Interviewer: The site's most distinctive residue is a helical glycine, with no side chain to shield its backbone. It belongs to UCP020217, from Desulfonema limicola.

The target sequence: MYREKKGNILGRHRNLAWKLAEEAAGLLKKLFCAQKVVVFGSLTSETNFTEWSDIDLAAWGLPLCDYYKAVAAVTGLSPDFEINLVVPGMCSESLLKKIMTQGIAI

The starting nanobody, numbered sequentially rather than by an antibody scheme: EVQLQESGGGLVQAGGSLRLSCAASGSIANVIYNGWYRQAPGKQREVVAVIIDNGSKYYVDSVKGRFTISRDNAKNTVYLQMNSLKPEDTAVYYCNVVTFGGSIKVEWGKGTLVTVSS

Predicted complex (target, then binder):
């Protein structure tokens, strides 16, 4: 019972993180010209996302000169979650491959 | 060091209007982002409206057409005009500011209560 209640709390935490990721994607698309946003990392796993996990986003179409402004904007969205934002030009080939094969477009 | 002071909250009947203000005190530079957020009892704080340094604005769908964010740079004050208020808008409203002067810094206000009665 205690483990089931903790699992339900972590499931609700993950659902809140997904809602915030969708809000961040909307903001990036409307304010920063992002054409595609992909969630990757532990949020894409039902079992690996914990209370301490970050929300990992990749954005295409975002001008590099606006990158720090975009990071600032998503950082301001919530005090409860840390959002890490990357753009393809900042990614190693291996990270980009993981994002494109394991990520979820939103 | 920046401190944010919200004002303009209170009790209002459904259909009414309120204007919230968020005034920054102290020296403020390199503002990129101002936001308004709300937290209803038992719920997580959620974004309501955002204005960035080029004047572009973002609103959550539930307030589009009813709420307007604006900024007066001369007064270092951000406003939220709230029209056609609904009981569902009842919450503590918080403002924040995000600056970048070599690192990203976020400052939050203390909140102002808005209660919308039916």

How do they meet?

Designer: The binder's Tyr37 and Asn96 hydrogen-bond to the backbone of that glycine, Gly76, while its CDR loops cover nearby helical surface. Nothing here is measured: structures and binding effects are all model predictions. Each step alters the parent, the best binder so far.

Interviewer: Is the Y33R/I52V/Y58F/I104L variant a stronger binder?

Designer: No, it's predicted to be far weaker, with no reliable pose. In the parent, Tyr33 covers the target's Ala73 and Gly76, Ile52 and Tyr58 share its Leu31, and Ile104 meets its Val71 and Ala72. With all three loops altered, no single replacement can be blamed.

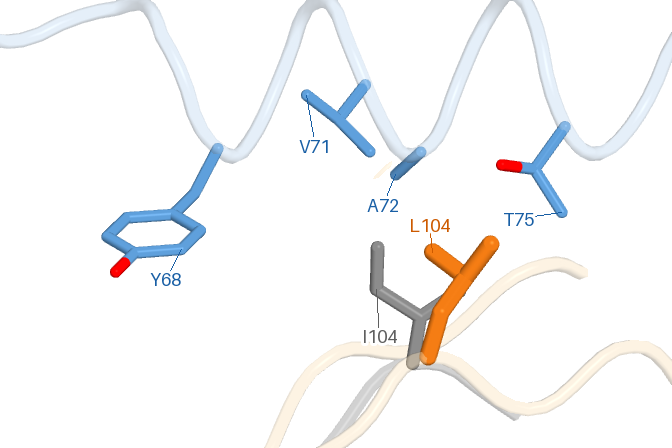
I104L laid onto the parent's pose near Tyr68, Val71, Ala72 and Thr75, with the old side chain gray, the new orange and target residues blue. Dashes in these pictures mark polar contacts in a single prediction; only those that persist from model to model count as bonds in the text.

Interviewer: Does Y33H/K57W reduce affinity?

Designer: Yes, predicted affinity falls sharply, and the placement becomes uncertain. Histidine puts a more polar ring in CDR1, while tryptophan enlarges a CDR2 residue that only grazed the target's Leu31. Either could be responsible.

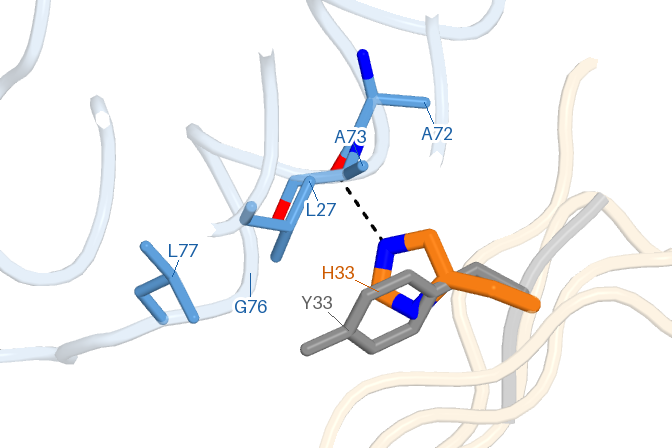
Y33H beside the target's Leu27, Ala72, Ala73, Gly76 and Leu77.

Interviewer: What's the verdict on D53Y?

Designer: Very unfavourable in the model, with no dependable pose. Asp53 in CDR2 forms a salt bridge with the target's Lys69, and neutral tyrosine can't. This parent may rely on that pairing.

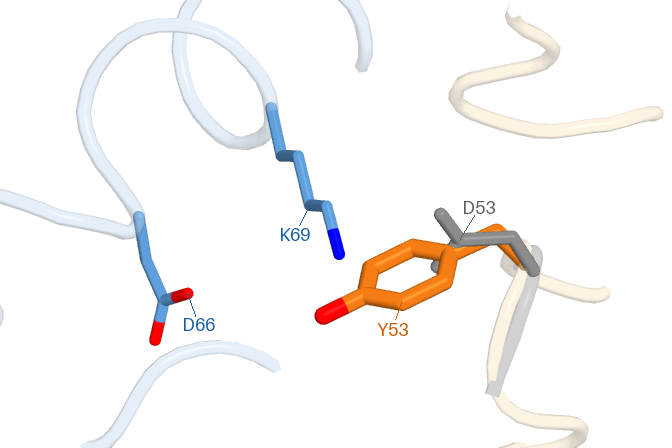
D53Y laid onto the parent's pose near the target's Asp66 and Lys69.

Interviewer: Rate S56G/Y58W: helps, hurts, or neutral?

Designer: It helps predicted binding and becomes the parent. In CDR2, Trp58 keeps tyrosine's contacts with the target's Leu27, Lys30 and Leu31 and adds Glu23, while the binder's Val50 now meets Leu27. Gly56, like serine, just brushes Leu31. The broader ring plausibly covers more helix, though glycine may contribute.

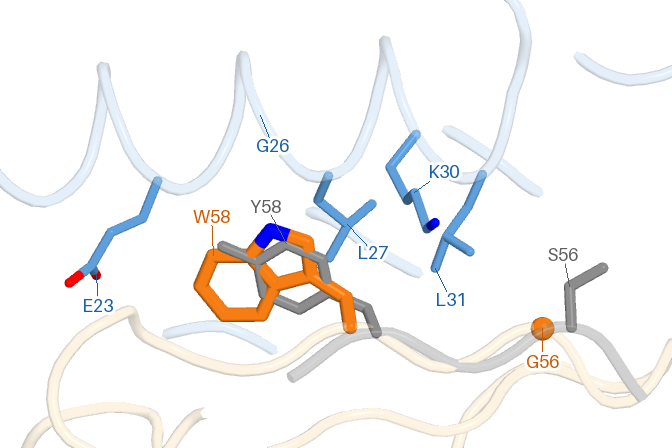
S56G/Y58W beside the target's Glu23, Gly26, Leu27, Lys30 and Leu31.

Interviewer: Is Y33S/V50F/I52F/D53E likely to hurt the interaction?

Designer: Yes, it likely hurts badly, and no convincing complex emerges. Position 33 shrinks, the salt-bridging acid lengthens, and rings replace Val50 and Ile52, which rest on the target's Leu27, Leu31 and Phe32. Crowding is possible, but the effects can't be separated.

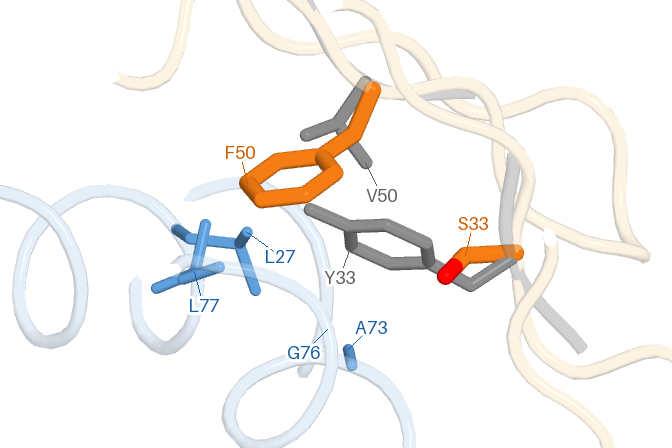
V50F and Y33S laid onto the parent's pose near the target's Leu27, Ala73, Gly76 and Leu77.

Interviewer: Is the I52L/D53E variant a stronger binder?

Designer: No, it's modelled as much weaker, without a trustworthy pose. Both replacements conserve chemistry but alter shape, which might disturb the fit against the target's Leu31 and Phe32 or the reach to its Lys69.

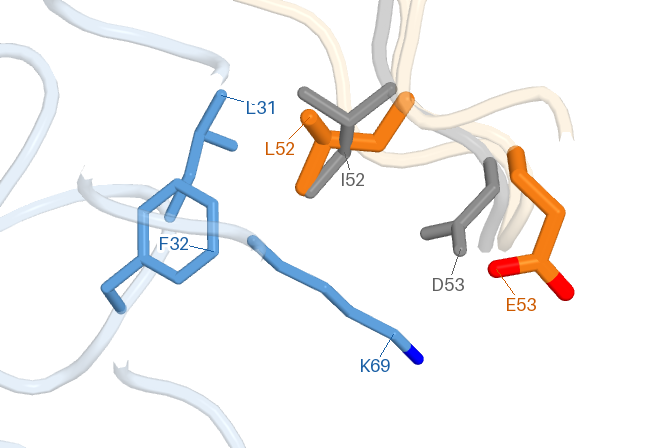
I52L/D53E beside the target's Leu31, Phe32 and Lys69.

Interviewer: Does Y33S alone reduce affinity?

Designer: No, it raises predicted affinity greatly and is carried forward. Tyrosine pressed on the target's Ala73 and Gly76, whereas serine hardly reaches Ala73. Lost contact doesn't explain a gain by itself; perhaps the ring was too bulky to let the surrounding surfaces settle together.

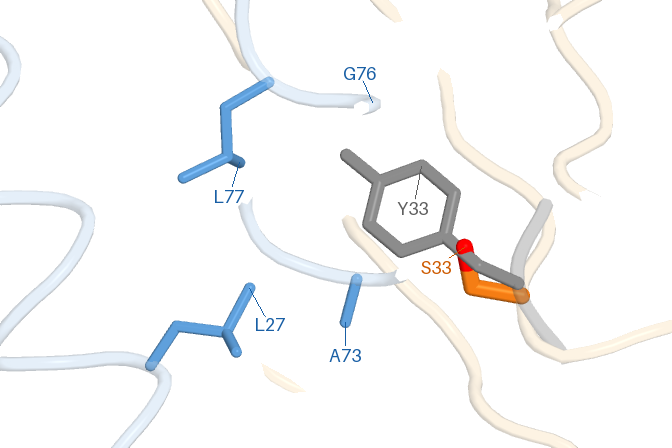
Y33S beside the target's Leu27, Ala73, Gly76 and Leu77.

Interviewer: What's the verdict on I52Y?

Designer: Strongly unfavourable for predicted binding, with no clear pose. Ile52 sits against the target's hydrophobic Leu31 and Phe32, where a larger, hydroxyl-tipped ring probably fits poorly.

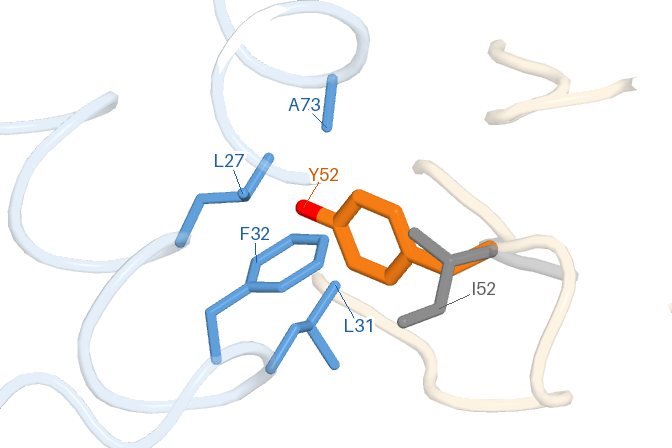
I52Y laid onto the parent's pose near the target's Leu27, Leu31, Phe32 and Ala73.

Interviewer: Does I104V help, hurt, or neither?

Designer: It's about neutral in the model, so the parent stays. Ile104 in CDR3 now touches the target's Val71, Ala72 and Thr75. The shorter valine gives up Val71, apparently at little cost.

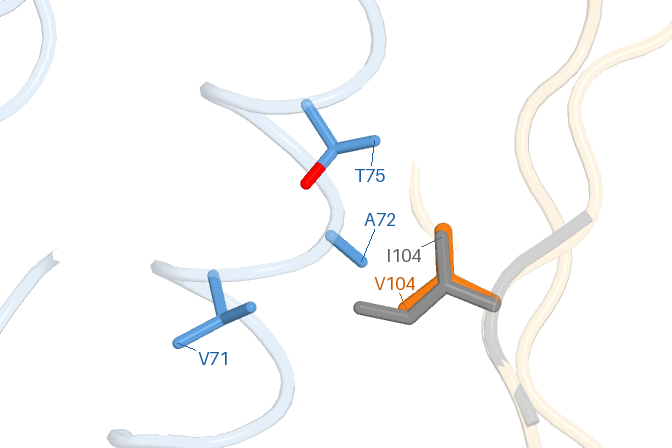
I104V beside the target's Val71, Ala72 and Thr75.

Interviewer: Is I104T likely to hurt the interaction?

Designer: Yes, it's expected to weaken binding. Threonine keeps the target's Ala72 and Thr75, just as valine does, but has a hydroxyl in place of a methyl. That suggests this patch prefers a nonpolar partner.

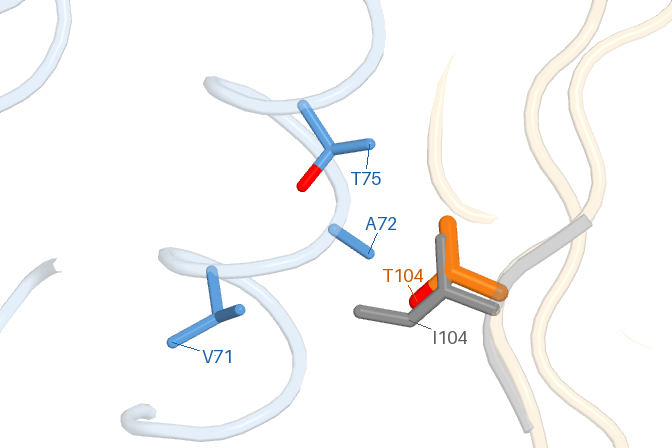
I104T beside the target's Val71, Ala72 and Thr75.

Interviewer: Is the A29T/S33N/I52L/G56P variant a stronger binder?

Designer: No, it's predicted to be weaker. Position 29 in CDR1 stays off the target, Asn33 skims the target's Ala72 and Ala73, and Leu52 and Pro56 keep their predecessors' contacts. However, the binder's Asp53 loses its salt bridge to Lys69, possibly because CDR2 shifts.

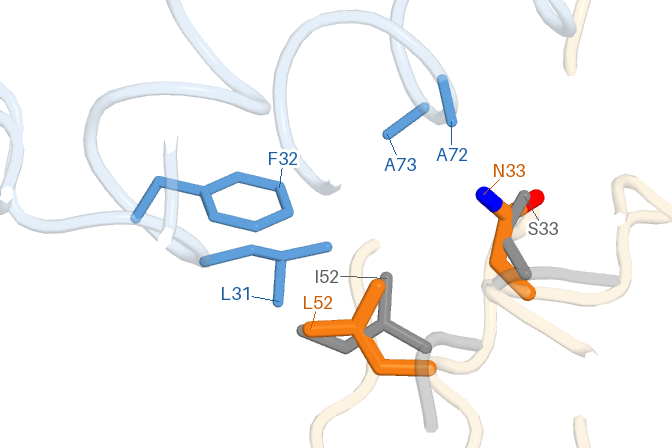
I52L and S33N beside the target's Leu31, Phe32, Ala72 and Ala73.

Interviewer: Does S33N/G56P/N96F/V98F reduce affinity?

Designer: Yes, computed affinity drops steeply, and the pose is unresolved. The first two replacements kept a pose in the previous step, so suspicion falls on CDR3. Phenylalanine's side chain can't supply Asn96's hydrogen bond to the target's Gly76, and a ring replacing Val98 may crowd the target's Ala72.

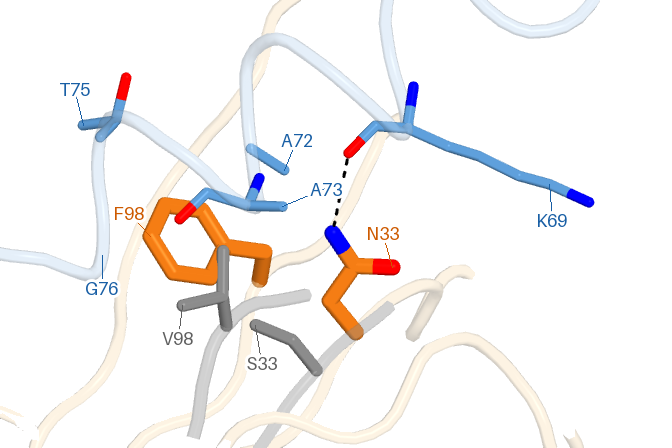
V98F and S33N beside the target's Lys69, Ala72, Ala73, Thr75 and Gly76.

Interviewer: What's the verdict on A29S/D53Y/K57T/F100V?

Designer: Favourable: predicted binding improves, making this the parent. Tyr53 trades the salt bridge for packing against the target's Lys69. Val100 in CDR3 keeps phenylalanine's contact with the target's Tyr68, which the binder's Ile104 now reaches too. Ser29 has no steady contact, and Thr57 remains peripheral. No replacement earns sole credit, but D53Y fared badly alone earlier, so its effect seems to depend on its surroundings.

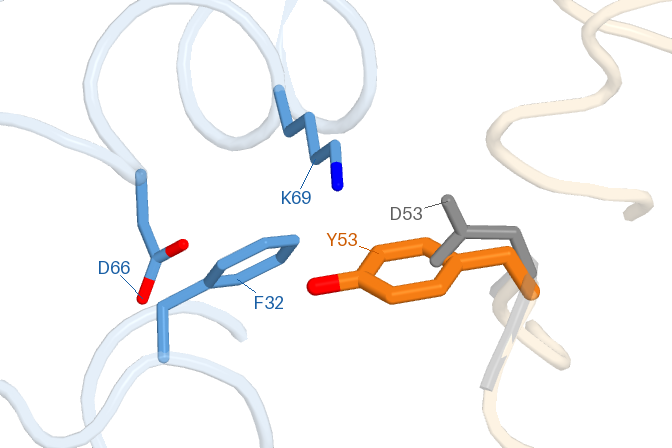
D53Y beside the target's Phe32, Asp66 and Lys69.

Interviewer: Rate Y53M/G56L/V100I/S103K.

Designer: It hurts predicted binding severely. Leu56 gains firmer contact with the target's Leu31 and Ile100 keeps Tyr68, but Met53 lets go of Lys69, and Lys103 loses serine's faint touch on Tyr68. The framework's Gln44 also leaves the target's Asp80. Those losses may outweigh the added packing.

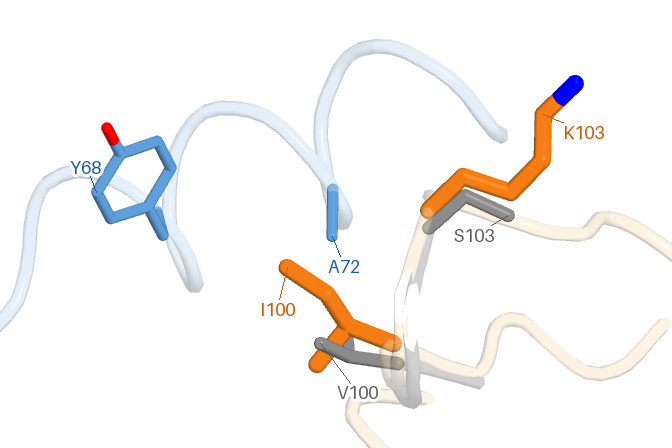
V100I and S103K beside the target's Tyr68 and Ala72.

Interviewer: Is W58K/I104W likely to hurt the interaction?

Designer: Yes, probably a great deal, with no credible pose. Flexible, charged lysine replaces a ring that spans the target's Glu23 to Leu31, and could be repelled by its Lys30. Tryptophan may also overfill Ile104's place among the target's Tyr68, Val71, Ala72 and Thr75.

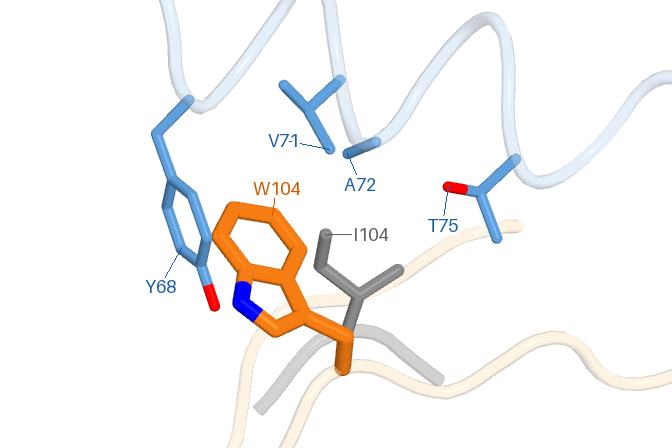
I104W laid onto the parent's pose near the target's Tyr68, Val71, Ala72 and Thr75.

Interviewer: Is the W58Y variant a stronger binder?

Designer: No, it's modelled as weaker. Tyrosine keeps the target's Gly26, Leu27, Lys30 and Leu31 but loses Glu23. Although the binder's Ile32 gains Ala73, its Gln44 and Trp108 lose the target's Asp80 and Pro79. This isolated reversal supports the value of the larger ring.

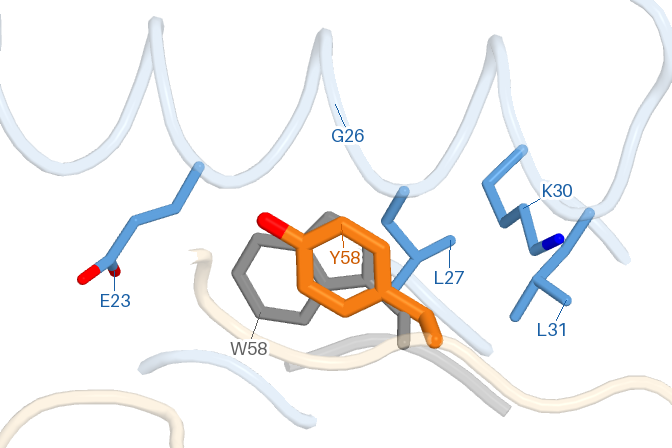
W58Y beside the target's Glu23, Gly26, Leu27, Lys30 and Leu31.

Interviewer: Which design comes out best overall?

Designer: The one carrying A29S/Y33S/D53Y/S56G/K57T/Y58W/F100V. It has a confidently modelled interface and is predicted to bind far better than the start.

Its sequence: EVQLQESGGGLVQAGGSLRLSCAASGSISNVISNGWYRQAPGKQREVVAVIIYNGGTWYVDSVKGRFTISRDNAKNTVYLQMNSLKPEDTAVYYCNVVTVGGSIKVEWGKGTLVTVSS

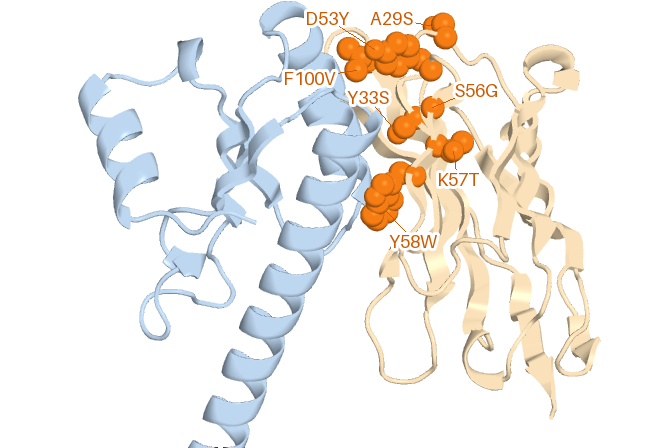
The whole final complex, with the target pale blue, the binder pale orange and side chains that differ from the start as orange spheres.

Interviewer: So what does this target want from a binder?

Designer: The predictions favor small serine at binder position 33, facing the target's Ala73, and broad tryptophan at 58, along its Leu27 helix. They favor isoleucine at 52 against Leu31 and Phe32, and isoleucine or valine at 104 against Ala72 and Thr75. Position 53 appears to need contact with the target's Lys69, through aspartate or, in a suitable setting, tyrosine.

The best design also retains the hydrogen bonds from Tyr37 and Asn96 to the target's Gly76, and the salt bridge from Glu46 to its Lys19, though none is tested alone.

The predictions argue against tyrosine at 33 or 52 and threonine at 104. Large rings at 50, 96, 98 and 104 look risky too, but they appear only alongside other replacements.